# A minibinder against a zinc-ribbon protein

## The starting design and how it sits

The starting design is a 70-residue minibinder that sets two loops and the face of a small sheet against a zinc-ribbon domain-containing protein from Bacillota, possibly just one domain of it.

Target: MFCNKCGAEIDINDKFCNSCGEKIENKDIGSIIFKREKQYYGCIVPIKVFMDGNLVATLNSNTEVTVNTTIGKHKIMFDLWSGNGAEEIEITKEHPNVKVTFKLKMGVVTTKPQIIKIENI

Starting binder: GGYYYRFPPRNVDPYGNPYYKIVEANDPDAPFSEWRAYIEYNGELIEVPIDDFDDDALEEIRQYFRRLKQ

Computed backbone of the complex, before any changes:
Amino acid sequence: MFCNKCGAEIDINDKFCNSCGEKIENKDIGSIIFKREKQYYGCIVPIKVFMDGNLVATLNSNTEVTVNTTIGKHKIMFDLWSGNGAEEIEITKEHPNVKVTFKLKMGVVTTKPQIIKIENI
Amino acid sequence: GGYYYRFPPRNVDPYGNPYYKIVEANDPDAPFSEWRAYIEYNGELIEVPIDDFDDDALEEIRQYFRRLKQ
């Protein structure tokens, strides 16, 4: 999982971020399921998912992964050679577990990943 | 009948194989949910969900179809 303050990778059991020294409290832990929706085109190209600047997943079509993280706002970037998409999500104590579904969206010029649904679990 | 738009052939996969993106509408003023979309790849035409297309792209195409309709 990743530090809310600096984005460095941290172990879920760490008491402090090794990079910036920020205190980590277990009550402030949630999770994100990143689901890549099934699509016919582009299915052979994996999409990289970055959270707060760190690679957390590389997803093929119709696959998902669960990432543990801290409560707070997180910047999500989906990266593909033809383009990328960036969005912010918030993990709250009230809704600490979310599912983020994304897929490739075709524009006139570019094709890039986009979040299509966010669900509280 | 209807209106047909084939996107320019700049849509290739990362291995260099072209995709041709196509949208079709019988009525440009109808909701996008009534439009049809296709991918042409390696000589095959395969229908795909219209919501795979960015709404801004579909709106631009709608304006193009409206110009043809007048």

Every structure and binding outcome here is computed, not measured.

In the binder's early loop, F7 rests on target V108, P14 on target V45 and W81, and Y15 on target I44. From the sheet, binder K21 and I39 meet target M106, and I46 meets target Y40. In a later loop, binder D51 and D52 form salt bridges with target K103, while D52 and D54 make backbone hydrogen bonds with target M106.

Each round changes the best design so far, called the template, and is judged against it. Swaps always refer to binder residues.

## The early loop

Round 1 is R10I, and the model suggests it leaves affinity where it was. The arginine only grazes target V109, and the isoleucine only grazes target Y41. Neither is engaged, which probably makes the lost charge unimportant. The template stands.

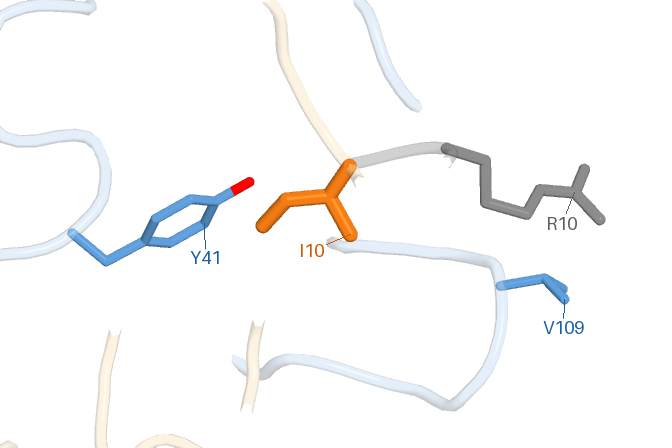
R10I near target Y41 and V109, with the old side chain gray, the new one orange and target residues blue. These views use one predicted model apiece and draw its polar contacts as dashes; some don't hold up in repeat predictions, and the text doesn't count them.

Round 2, P9R+Y15F, appears detrimental to predicted binding. Binder P9 has no stable contact, Y15 lies against target I44, and the variant cannot be placed with confidence. Losing proline's rigidity or tyrosine's hydroxyl could matter, but the two cannot be separated. Both swaps are dropped.

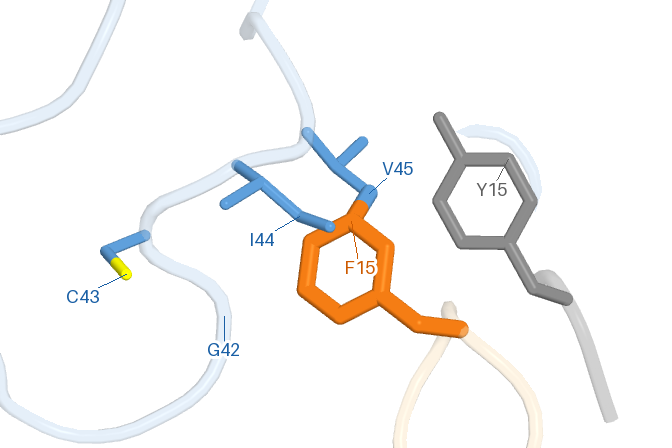
Y15F with target G42, C43, I44 and V45.

In round 3, the P18T variant is expected to bind more strongly than the template. Neither proline nor threonine holds a lasting contact with the target, so contacts do not explain the gain; a change in loop shape is one possibility. P18T joins the template.

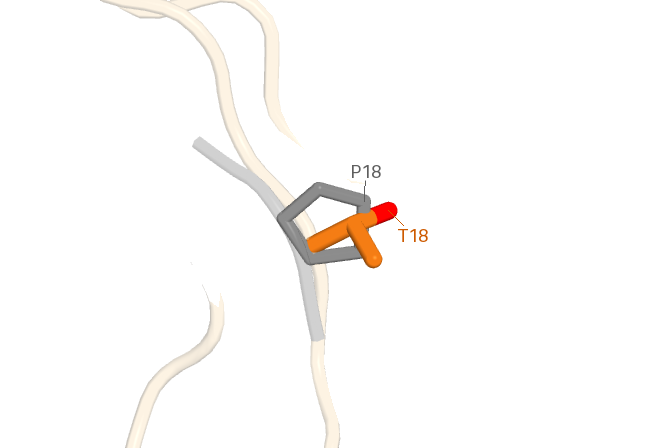
P18T, with no target residue near enough to draw.

Round 4 brings N11Y, which the model suggests leaves affinity about the same. The asparagine has no consistent partner, whereas the tyrosine leans on target W81. Aromatic rings often pair well, yet this added contact brings no clear benefit, and the swap is set aside.

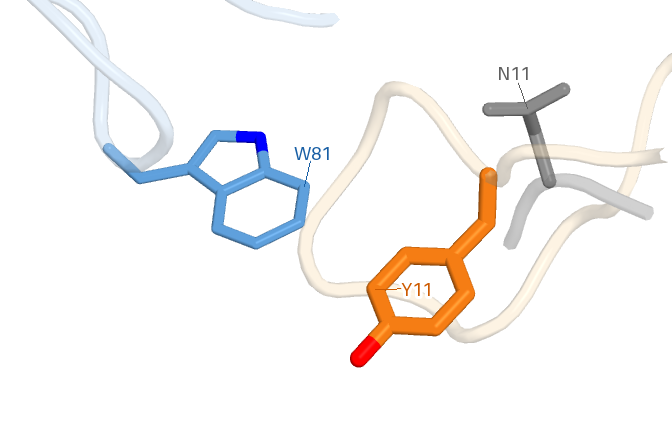
N11Y with target W81.

## Around target K103 and M106

Round 5, P14I+D51N, appears severely detrimental to predicted binding. Binder P14 sits against target V45 and W81, but isoleucine merely brushes V45. N51 keeps the backbone hydrogen bonds to target K103 and K105, while the salt bridge to K103 becomes an ordinary hydrogen bond. Poorer packing, lost charge or both could be responsible. Neither swap is kept.

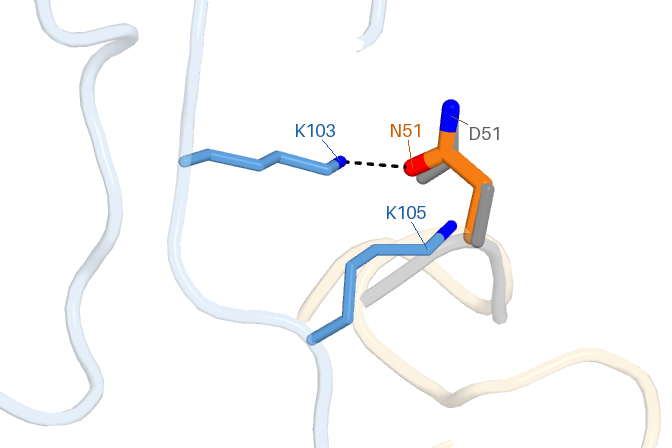
D51N with target K103 and K105.

In round 6, the K21R variant is expected to bind on par with the template. Both side chains lie on target M106, and arginine adds a hydrogen bond to the backbone of target G107. In this setting the two long, positive residues seem interchangeable. Lysine stays.

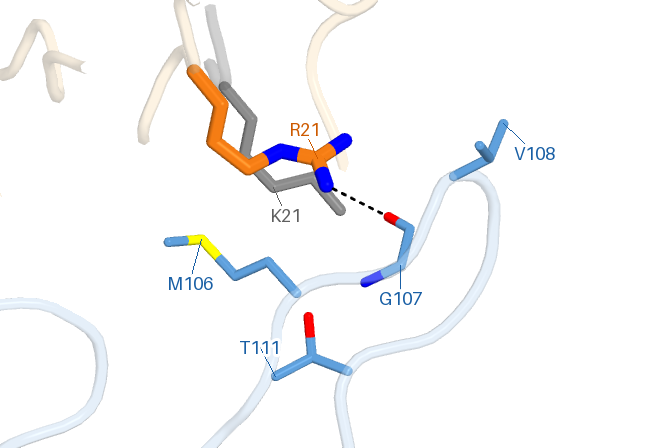
K21R with target M106, G107, V108 and T111.

Round 7 is F53P+E60N, and the model suggests it leaves affinity far lower. In the template, F53 covers target M106 and E60 just reaches target V108; the variant has no reliable placement. Proline removes an aromatic ring and constrains a loop that bonds through its backbone, a plausible cause, though E60N may contribute. Both are dropped.

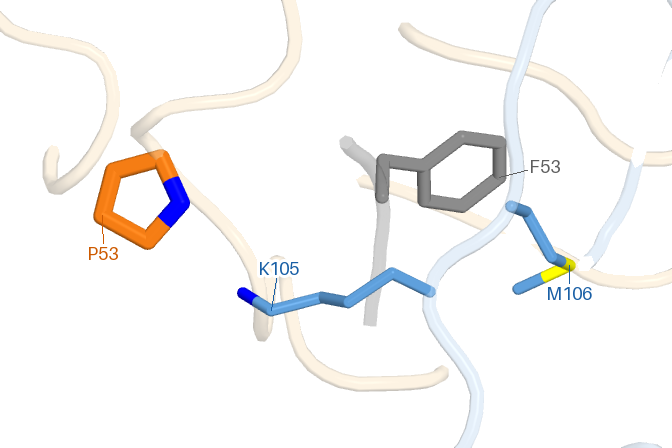
F53P, laid onto the earlier design's pose, with target K105 and M106.

## The early loop and target G107 to T111

Round 8, N11Y+G16P, appears beneficial to predicted binding. Neither original residue has a stable contact. Now Y11 lies along target G107, V108, V109 and T110, hydrogen bonding to T111 and to the backbone of G107 and T110, while P16 meets target I44. Binder V12 gains backbone pairing with target V109, and binder D13 a hydrogen bond to target Y41, although binder I39 leaves target M106.

N11Y alone made little difference, so proline may shape the loop in a way that seats the tyrosine. G16P is not tested alone, however. Both enter the template.

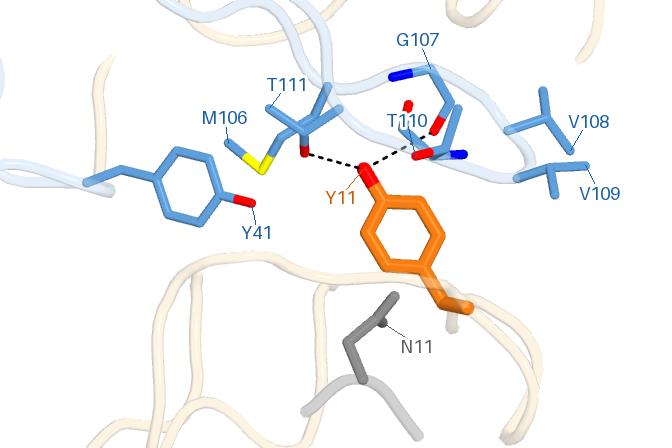
N11Y, with the old binder laid onto the new pose, among target Y41 and M106 through T111.

In round 9, the D13A variant is expected to bind far more weakly. Aspartate both touches and hydrogen bonds to target Y41, whereas alanine only skims target V45. Binder Y11 also loses its hold on target V108, V109 and the G107 backbone, suggesting that D13 helps position the whole loop. D13 stays.

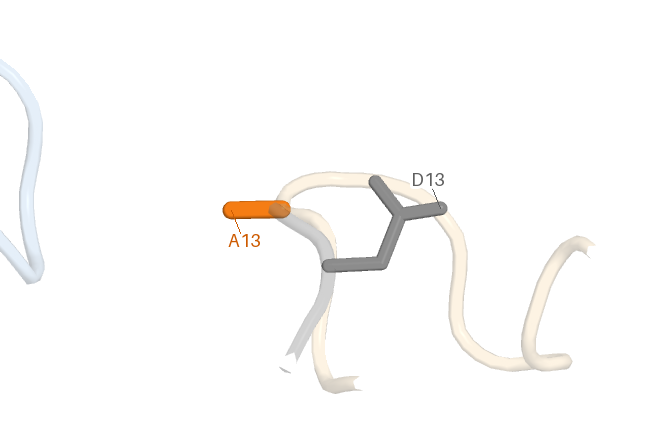
D13A, with the old binder laid onto the new pose and no target residue near enough to draw.

## The sheet and the acidic loop

Round 10 returns to K21R, and the model suggests it leaves affinity far lower. Lysine now lies against both target Y41 and M106. Arginine keeps M106 and bonds to the target G107 backbone but gives up Y41. Binder F7 and Y11 come off target V108, and Y11 loses its own bond to G107. The bulkier group, tolerated in round 6, may compete with the reseated loop. It is discarded.

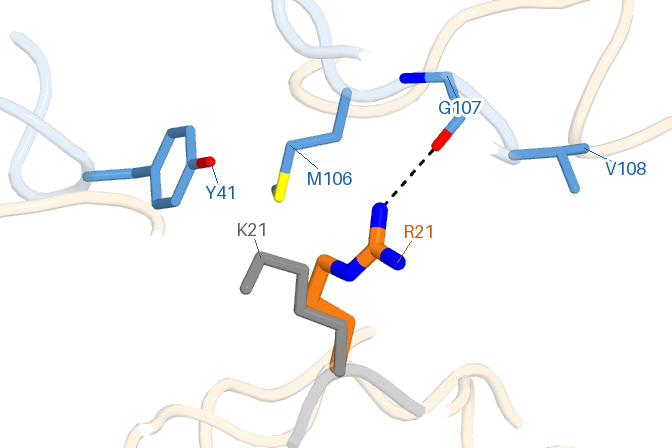
K21R with target Y41, M106, G107 and V108.

Round 11, D52E, appears strongly detrimental to predicted binding. Glutamate preserves the salt bridge with target K103 and the backbone pairing with target M106, but loses aspartate's packing and hydrogen bond with target Q39. Binder Y11 also slips from target G107 and T110. The charge is identical, so the extra length is the likely problem. D52 stays.

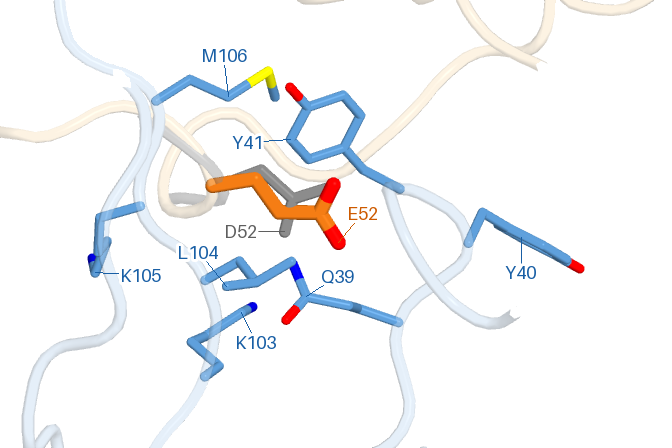
D52E with target Q39 through Y41 and K103 through M106.

In round 12, the I39M variant is expected to bind more weakly. Both residues nestle against target Y40 and Y41, so the local contacts offer no explanation. Further off, binder Y11 and V12 lose hydrogen bonds to target T110. Branched isoleucine suits a strand and may give firmer support than flexible methionine. I39 stays.

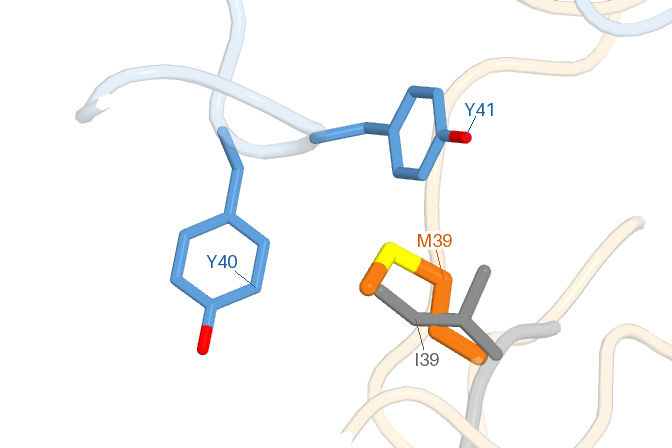
I39M with target Y40 and Y41.

Round 13 is D51A, and the model suggests it leaves affinity far lower. Alanine keeps the backbone hydrogen bond to target K105 and removes a negative charge near target E37, but forfeits the salt bridge with target K103. Binder Y11 also loses target T110 and T111. The attraction seems to outweigh the repulsion, which fits round 5, where this charge was also removed. D51 stays.

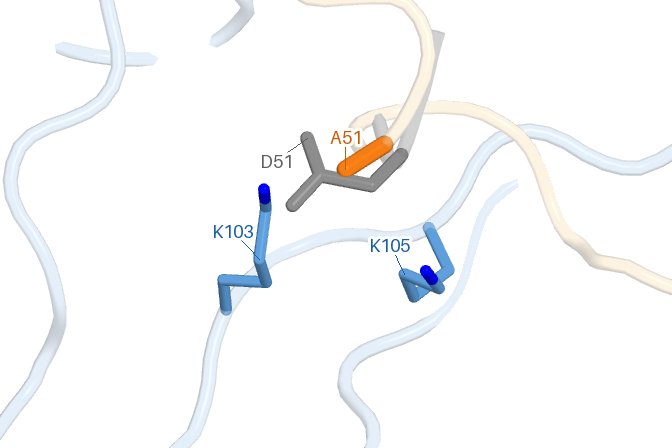
D51A with target K103 and K105.

Round 14, Y41E, appears beneficial to predicted binding. The binder's tyrosine hardly reaches target Y40, whereas glutamate lies against it and forms a hydrogen bond. A carboxylate is a good partner for a tyrosine hydroxyl, which may explain the gain. Elsewhere, binder P14 gains a backbone hydrogen bond to target W81, while binder D13 stops packing against target Y41. Y41E joins the template.

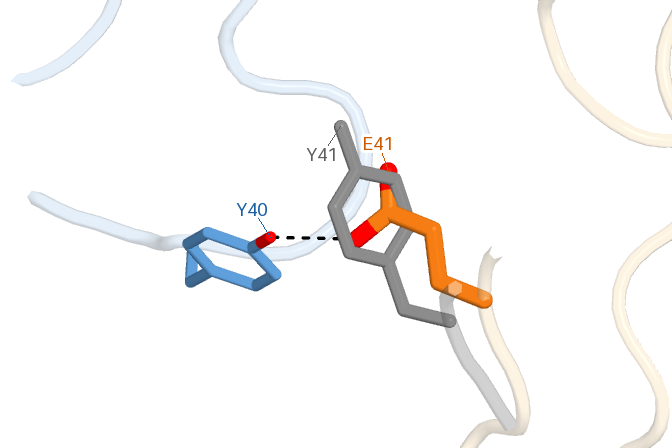
Binder Y41E with target Y40.

## The residues surrounding target M106

In round 15, the F53W+E60F variant is expected to bind far more weakly. Tryptophan covers target M106 as phenylalanine does, and F60 settles on target V108, which glutamate scarcely reaches. Binder P14, meanwhile, loses target L80. The added bulk may shift the binder, though neither swap can be singled out. Both are dropped.

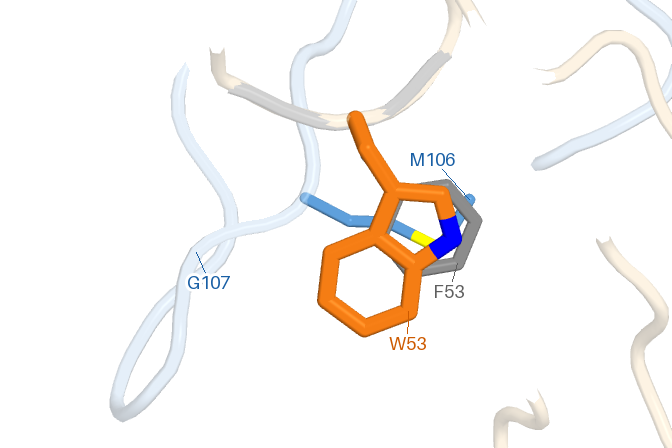
F53W with target M106 and G107.

Round 16 is D54G, and the model suggests it leaves affinity far lower. Backbone pairing with target M106 survives, so contacts do not account for the drop. Glycine may make the loop too flexible, or the acidic side chain may help near target K105. D54 stays.

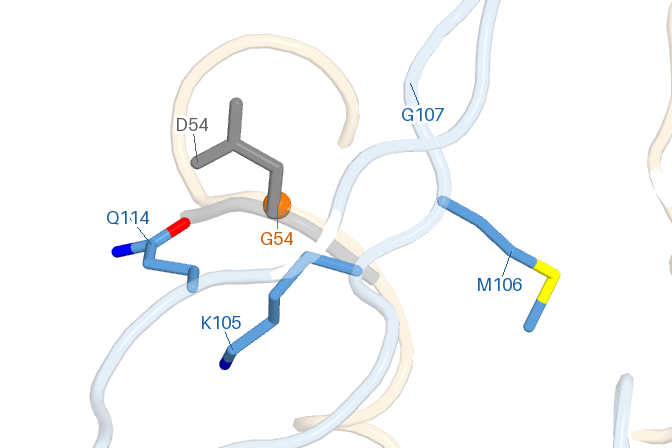
D54G with target K105, M106, G107 and Q114.

Round 17, K21Q, appears strongly detrimental to predicted binding. Glutamine touches target Y41 and M106 just as lysine does, but the early loop rearranges. Binder V12 and Y19 gain target Y41, while V12 loses target W81 and its backbone pairing with target V109, and binder Y11 loses its bond to target T111. Together with round 10, this suggests that the reseated loop needs both lysine's charge and its slim shape. K21 stays.

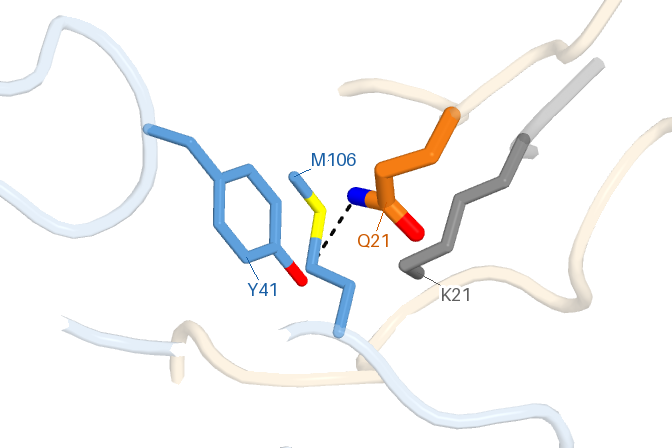
K21Q with target Y41 and M106.

## The whole interface

The best design is the round 14 template, carrying N11Y+G16P+P18T+Y41E. Its interface is modelled with confidence, and it is predicted to bind far better than the start.

Final binder: GGYYYRFPPRYVDPYPNTYYKIVEANDPDAPFSEWRAYIEENGELIEVPIDDFDDDALEEIRQYFRRLKQ

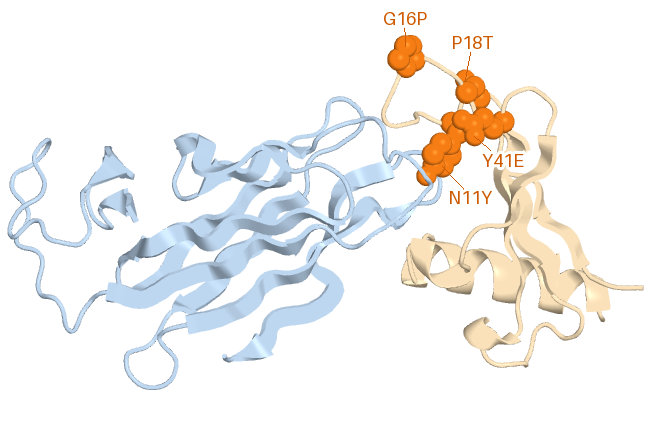
The final complex, with the target pale blue, the binder pale orange and side chains that differ from the start as orange spheres.

The predictions favor a binder that grips the target's M106 to T111 loop from two sides. On one side, they favor tyrosine at binder position 11 together with proline at 16, backbone pairing from V12, and aspartate at 13 for target Y41. Binder P14 and Y15 extend the contact across target L80, W81, I44 and V45. Threonine is preferred to proline at 18, despite making no steady contact.

On the other side, the predictions favor aspartates at binder positions 51 and 52 for target K103, and another at 54, whose backbone pairs with target M106. Binder K21 and F53 cover that methionine. Target Y40 is best served by isoleucine at binder position 39 and a hydrogen-bonding glutamate at 41.

The changes to avoid are removing the acids at binder positions 13, 51 or 54, lengthening 52, putting methionine at 39, enlarging 53 and 60 together, and replacing K21 with arginine or glutamine once the early loop is seated. Many of these preserve local contacts yet loosen binder Y11, so a swap has to be judged across the whole interface.